Antibody Fv designs against a putative Bacillus M23/M37 family peptidase

Target sequence, possibly a single domain of the protein: MLLIIDEVLNTTNKRLAQIDEILLMNTNSTLKLIDMQIKLLNDVEEQTEDKQLLEQINKQIERLKNNRVLLVLVTKYIVKNELSVQEKRVITDIFKRD

Starting Fv, numbered sequentially along each chain: VH: QVQLQQSGAELVRPGTSVKISCKASGYTDNDLNIGWVKQRPGHGLEWIGDIRLEYSITNYNEKFKGKATLTADTSSSTAYMQLSSLTSEDSAVYFCATTRDENTYWGQGTTLTVSS VL: DIQMTQSSSSFSVSLGDRTTITCKASEDVYGSVAWFQQKPGNAPRLLISGASTLATGVPSRFSGSGSGKDYTLSITSLQTEDVATYYCQQLFFVPETFGGGTKLEIK

All structures and binding effects described here were predicted by computation, and none was measured in an experiment.

1. Tyrosine in place of VL Phe93, in CDR-L3, gave a predicted loss. The phenylalanine had rested against Arg68 and Val72 on a target helix, whereas the tyrosine only grazed Arg68. VL Ser32 gained hydrogen bonds, but the salt bridge from VL Glu27 to target Arg68 disappeared. The added hydroxyl may have made the ring harder to seat on this partly nonpolar patch.

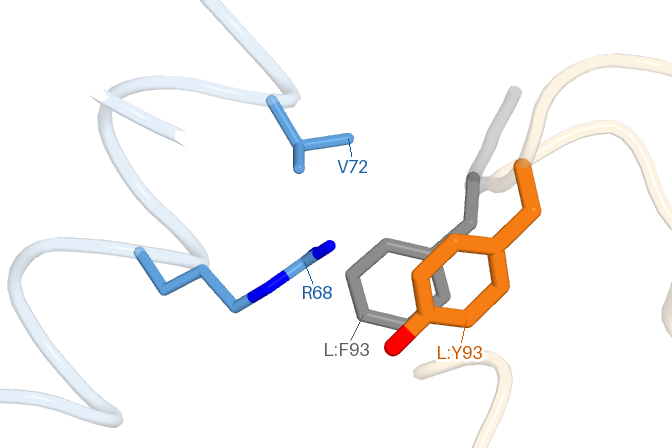
Tyrosine (new, orange) in place of VL Phe93 (old, gray), with target Arg68 and Val72 in blue. These views use one predicted model apiece and draw its polar contacts as dashes; the text follows the consensus of the predictions, so the two can differ.

2. With glutamine in place of VH Arg52, in CDR-H2, the design scored far below the parent sequence. The arginine had hydrogen-bonded to target Asn81 and the backbone of Ile78 while lying against Val79. The variant could not be placed reliably on the target, which suggested that a shorter, neutral amide could not substitute for arginine's reach and hydrogen-bond donors.

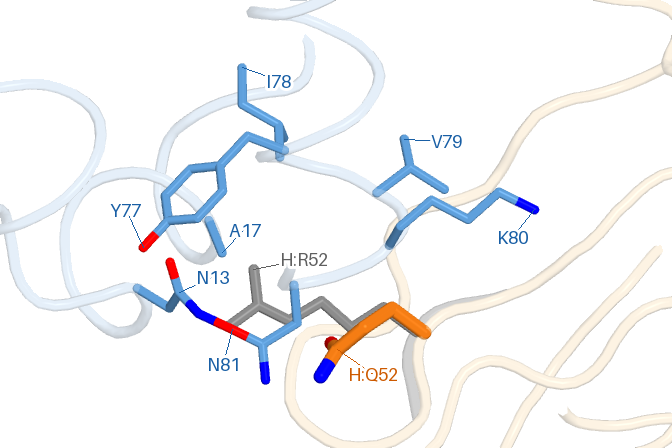
Glutamine in place of VH Arg52, overlaid on the parent pose near target Ile78, Val79 and Asn81.

3. Methionine in place of VH Arg52, valine in place of VH Glu102 and isoleucine in place of VL Tyr30 together produced a large predicted loss. No dependable pose emerged. The mutations removed the side chains that had bonded to target Ile78, Asn81 and the Val85 backbone, along with a ring that had covered Val69 and Val90. Given design 2, losing the arginine may have been enough.

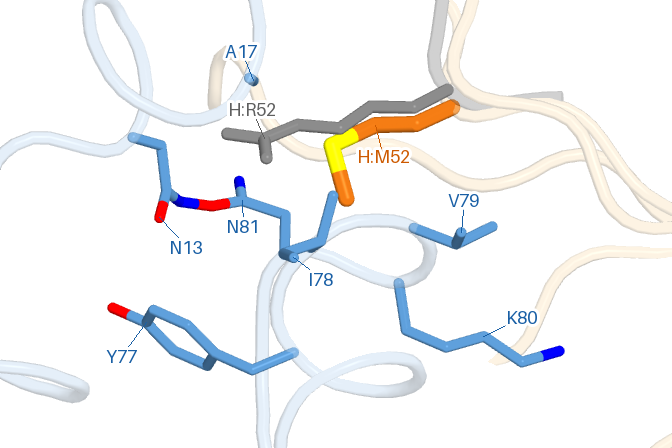
Methionine in place of VH Arg52, overlaid on the parent pose near target Ile78, Val79 and Asn81.

4. A design with tyrosine in place of VH Asp31, tyrosine in place of VL Leu91 and isoleucine in place of VL Phe92 scored far below the parent sequence. Its binding mode was uncertain. Asp31 had hydrogen-bonded to target Asn81, the Leu91 backbone had bonded to Lys76, and Phe92 had spanned Val69, Val72, Leu73 and Glu87. Isoleucine may have covered that surface less well than a flat ring, but the three effects could not be separated.

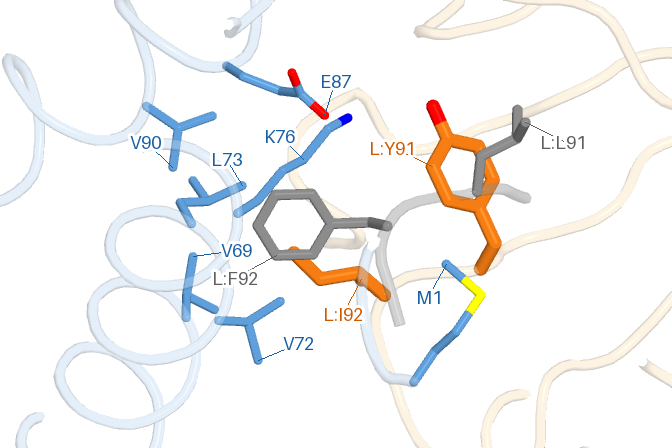
Isoleucine in place of VL Phe92 and tyrosine in place of VL Leu91, near target Val69, Val72, Leu73 and Lys76.

5. Threonine in place of VH Asp31, valine in place of VH Ile57 and methionine in place of VL Glu96 also brought a large predicted loss. Again the pose was unresolved. Ile57 had touched target Ala17 and Ile78, and the two acids had engaged Asn81 and Lys80. Methionine cannot form Glu96's salt bridge with Lys80, so a weaker hold on this polar stretch was one possible cause.

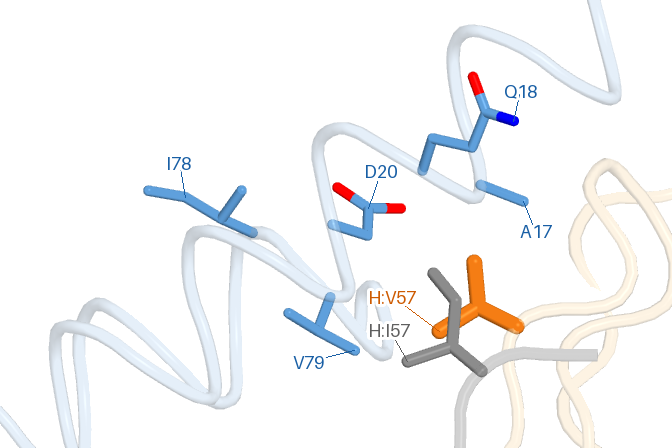
Valine in place of VH Ile57, near target Ala17, Ile78 and Val79.

6. Alanine in place of VH Glu54, combined with aspartate in place of VH Glu102, gave a predicted gain and became the parent sequence. Position 54, in CDR-H2, had no lasting target contact before or after. In CDR-H3, Glu102 had touched target Ser84 and bonded to the Val85 backbone, while the shorter aspartate lay near the like charge of Glu82. These contacts did not explain the gain, and neither mutation was tested alone.

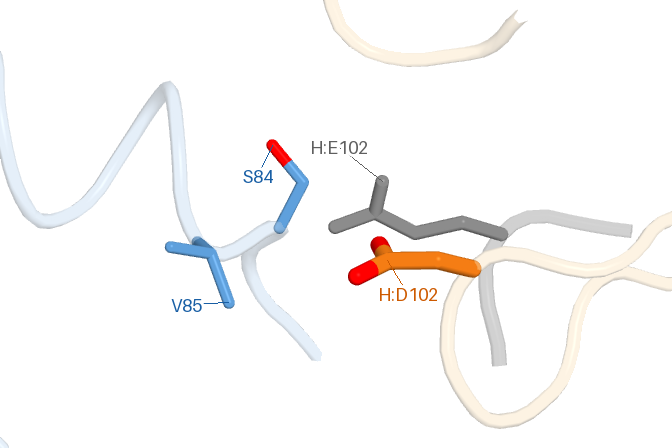
Aspartate in place of VH Glu102, beside target Ser84 and Val85.

7. The combination of tyrosine in place of VH Asp50, lysine in place of VH Arg52 and alanine in place of VL Ser32 scored far below the new parent sequence. No pose could be trusted. Tyrosine removed the acid that had paired with target Lys80. Lysine kept the positive charge but lacked the broad guanidinium group of Arg52, which had bonded to Asn13, Asn81 and the Ile78 backbone. Ser32 had only brushed Gln86 and Glu87.

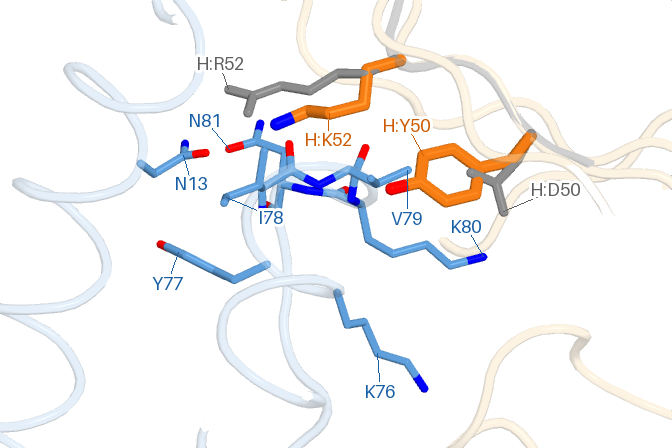
Lysine in place of VH Arg52 and tyrosine in place of VH Asp50, overlaid on the parent pose near target Asn13, Ile78, Lys80 and Asn81.

8. A large predicted loss followed from tyrosine in place of VL Phe92. The phenylalanine had sat on the nonpolar side chains of target Val69, Val72 and Leu73. Tyrosine left Leu73, moved toward Arg68 and hydrogen-bonded to the Val69 backbone. The whole pose shifted, and VH lost its bonds from Asp31 to Asn81, Asn33 to the Val79 backbone and Asp50 to Lys80. Accommodating a polar group on this patch apparently cost more than the new bonds returned.

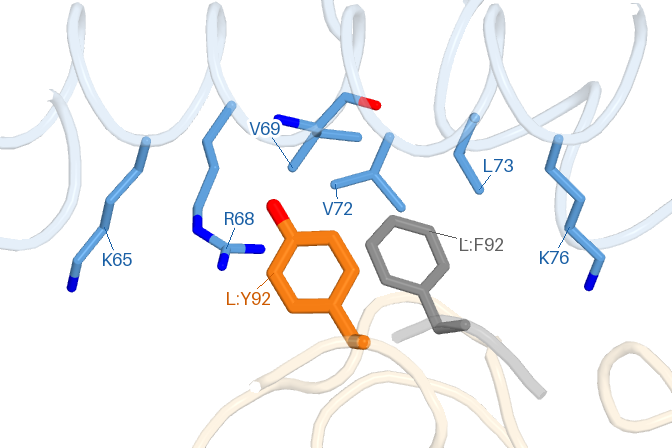
Tyrosine in place of VL Phe92, among target Arg68, Val69, Val72 and Leu73.

9. Alanine in place of VL Ser32, in CDR-L1, scored far below the parent sequence on its own. The model found no reliable pose, a result that serine's marginal contacts with target Gln86 and Glu87 did not explain. The hydroxyl may have mattered more than those contacts suggested. This mutation could also have accounted for the loss in design 7.

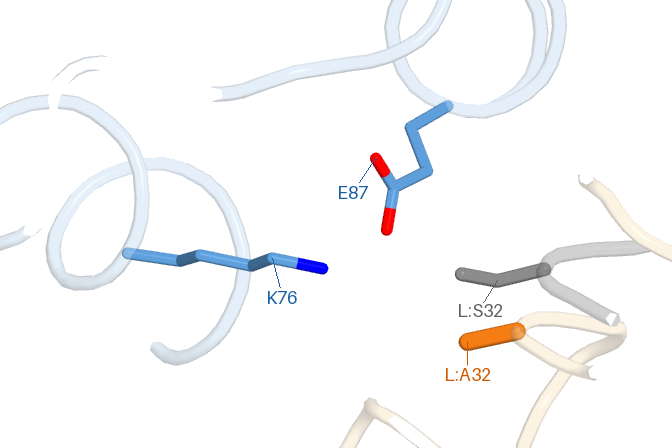
Alanine in place of VL Ser32, near target Lys76 and Glu87.

10. Leucine in place of VL Pro95 left predicted binding about level, and the parent sequence was retained. Neither residue made steady contact with the target. The backbone of neighboring VL Val94 gained a hydrogen bond to target Lys80, perhaps because removing proline freed CDR-L3, while VH gave up contacts with Ile78 and Val79.

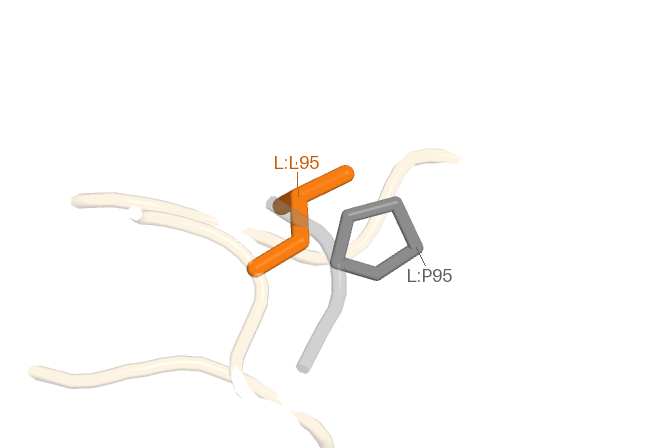
Leucine in place of VL Pro95, with the earlier binder overlaid on the new pose and no target residue close enough to show.

11. With alanine in place of VH Ile57, the design scored above the parent sequence and replaced it. Isoleucine had leaned on target Ile78, whereas alanine met Ala17 and Asp20 on another helix. Nearby, VH Tyr55 gained contact with Asn13 and Leu16. VH Arg52 exchanged its bond to Asn81 for one to the Val79 backbone, and VH Asn33 and Asn59 lost their contacts with Val79. The smaller side chain probably let CDR-H2 settle closer to the helix.

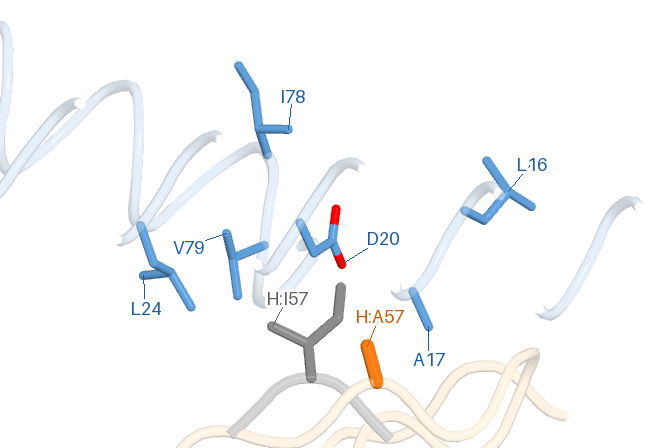
Alanine in place of VH Ile57, near target Leu16, Ala17, Asp20 and Ile78.

12. Arginine in place of VL Leu91 caused a large predicted loss. Both residues bonded to target Lys76 through their backbone, so the new side chain added no contact. Elsewhere, VH Arg100 lost a salt bridge to target Glu82, and VL Ser32 no longer rested on Glu87. In this sequence, the long charged residue seemed to unsettle other parts of the interface.

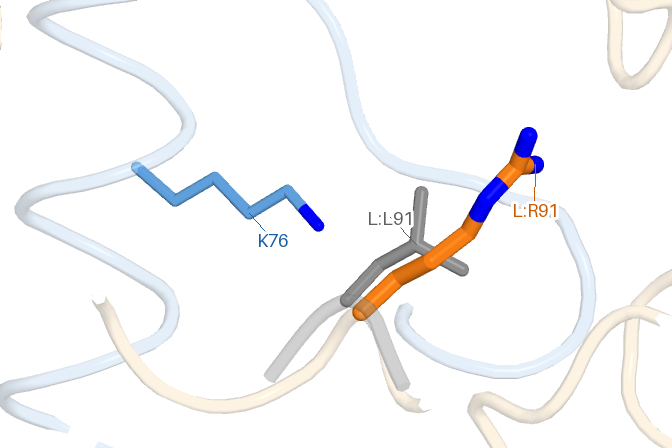
Arginine in place of VL Leu91, beside target Lys76.

13. The design with arginine in place of VH Ala54 scored below the parent sequence. Like alanine, arginine made only a glancing contact with target Asn13, and VH Arg52 lost its packing against Asn81. A second positive charge in the loop may have disturbed Arg52. Neither long charged residue tried here, glutamate or arginine, had found a firm partner.

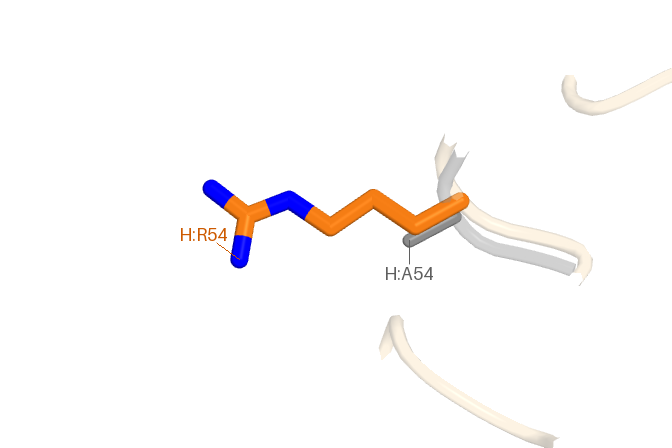
Arginine in place of VH Ala54, with no target residue close enough to show.

14. Lysine in place of VL Gly31, arginine in place of VL Leu91 and leucine in place of VL Pro95 yielded a predicted gain, and all three were carried forward. Lys31 lay against target Gln86, which glycine had scarcely reached. Arg91 kept the backbone bond to Lys76, and Leu95 stayed off the target. Between them, VL Phe93 gained contact with Val72 and VL Val94 with Leu24 and Lys76, although CDR-H2 lost contacts with Val79 and Asp20. Arg91 alone had been a large loss and Leu95 alone neutral, so the effect appeared to depend on context. Lys31 was never tested separately.

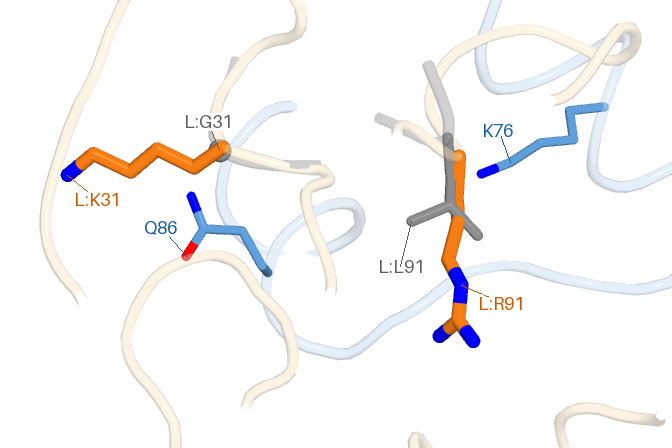
Arginine in place of VL Leu91 and lysine in place of VL Gly31, with target Lys76 and Gln86.

15. Threonine in place of VH Asn30, isoleucine in place of VH Ala57 and phenylalanine in place of VL Tyr30 led to a predicted loss. VH position 30 remained out of contact, and either ring at VL position 30 touched target Val69. Isoleucine reached Asp20 and Val79 as well as Ala17, but VH Tyr55 lost its contact with Asn13 and its hydrogen bond and packing with Asp20. Although not isolated here, the effect agreed with design 11, suggesting that bulk at position 57 kept Tyr55 from the helix.

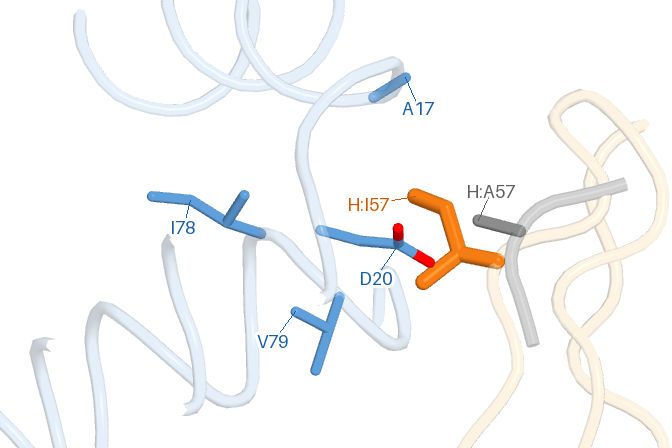
Isoleucine in place of VH Ala57, near target Ala17, Asp20 and Val79.

16. Pairing valine in place of VH Asn33 with arginine in place of VL Ser32 gave a design that scored far below the parent sequence. Valine still touched target Lys80 but could not keep asparagine's hydrogen bond to Glu82. Arginine replaced serine's hydrogen bond to Glu87 with a salt bridge and reached Gln86, while VL Lys31 lost Gln86 and VH Asp102 lost Val85. Crowding by the arginine, the missing asparagine bond, or both may have outweighed the new charge pair.

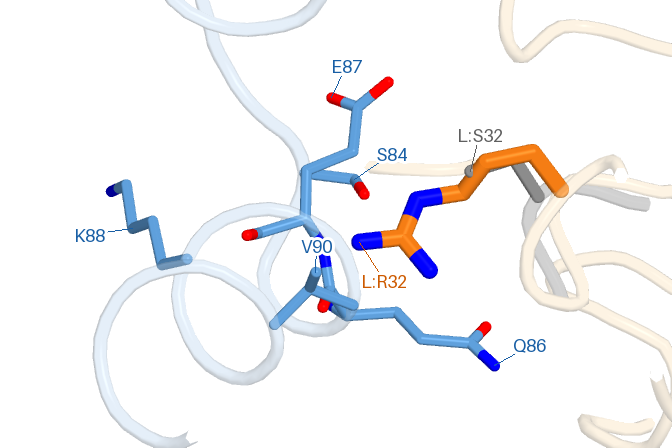
Arginine in place of VL Ser32, near target Ser84, Gln86 and Glu87.

17. Threonine in place of VH Asp102, together with proline in place of VL Ser32, resulted in a large predicted loss. Threonine still touched target Val85 but lacked aspartate's bond to its backbone and the contact with Ser84. Proline, having no hydroxyl, lost Glu87. VL Lys31 also left Gln86, and VL Phe92 left Val69 and Leu73. Either mutation could have been responsible, though every replacement of Ser32 had now accompanied a large loss.

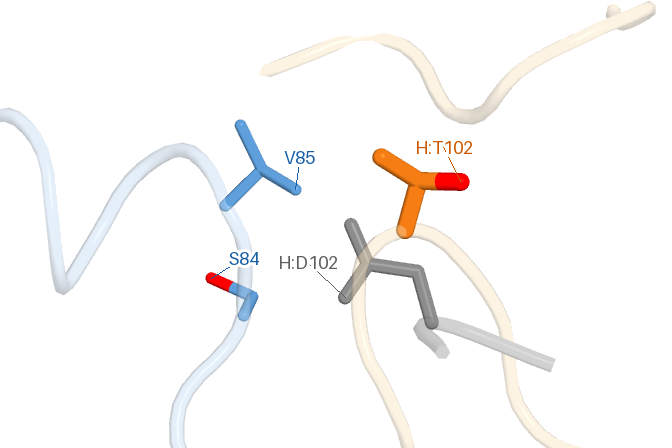
Threonine in place of VH Asp102, beside target Ser84 and Val85.

18. With aspartate in place of VH Thr99, lysine in place of VL Phe92 and methionine in place of VL Glu96, the design scored below the parent sequence. Position 99 only skimmed target Glu82 in either form. Lys92 gave up the packing on Val69, Val72 and Leu73 and brought a positive charge near Arg68, whose salt bridge with VL Glu27 vanished. Met96 removed a likely repulsion from Glu82 but also the salt bridge to Lys80. Both VL mutations plausibly contributed.

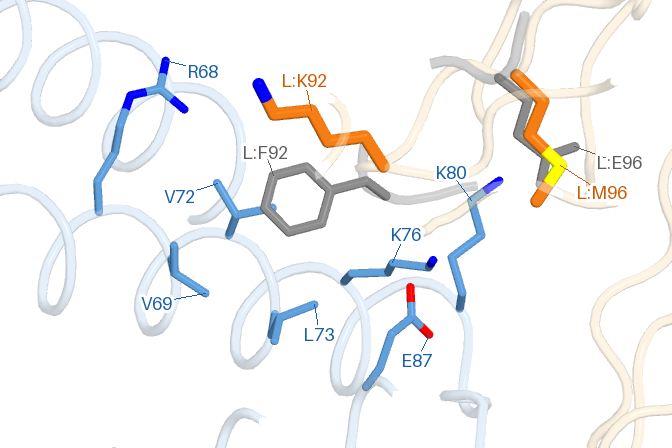
Lysine in place of VL Phe92 and methionine in place of VL Glu96, near target Arg68, Val69, Val72, Leu73 and Lys80.

Design 14 was the best overall, scoring far above the starting Fv with a confidently predicted interface. It carried Ala54, Ala57 and Asp102 in VH, and Lys31, Arg91 and Leu95 in VL.

Final sequence: VH: QVQLQQSGAELVRPGTSVKISCKASGYTDNDLNIGWVKQRPGHGLEWIGDIRLAYSATNYNEKFKGKATLTADTSSSTAYMQLSSLTSEDSAVYFCATTRDDNTYWGQGTTLTVSS VL: DIQMTQSSSSFSVSLGDRTTITCKASEDVYKSVAWFQQKPGNAPRLLISGASTLATGVPSRFSGSGSGKDYTLSITSLQTEDVATYYCQQRFFVLETFGGGTKLEIK

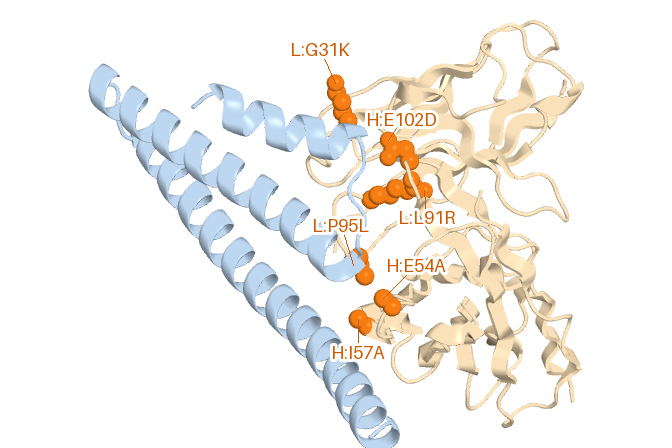
The final complex, with the target pale blue, the binder pale orange and the side chains that differ from the start as orange spheres.

The predictions favored a binder that gripped the target's Ile78 to Glu82 stretch with polar side chains. VH Arg52 bonded to the Ile78 backbone, VH Asp31 to Asn81 and VH Asn33 to Glu82, while the acids VH Asp50 and VL Glu96 paired with Lys80. The evidence was clearest for Arg52, since most of the others were changed only in combination. Further along the target, the favored arrangement placed VH Asp102 at the Val85 backbone, VL Lys31 against Gln86 and the small hydroxyl of VL Ser32 at Glu87.

On the target helix bearing Val69, Val72 and Leu73, the predictions favored plain phenylalanine rings at VL 92 and 93, with VL Glu27 pairing with Arg68 at the edge. On the helix from Asn13 to Asp20, they favored a small residue at VH 57 that left room for VH Tyr55. They disfavored hydroxyls on the two phenylalanines, replacement of VH Arg52 or VL Ser32, and arginine at VH 54. Arginine at VL 91 was favored only in the company of VL Lys31 and Leu95.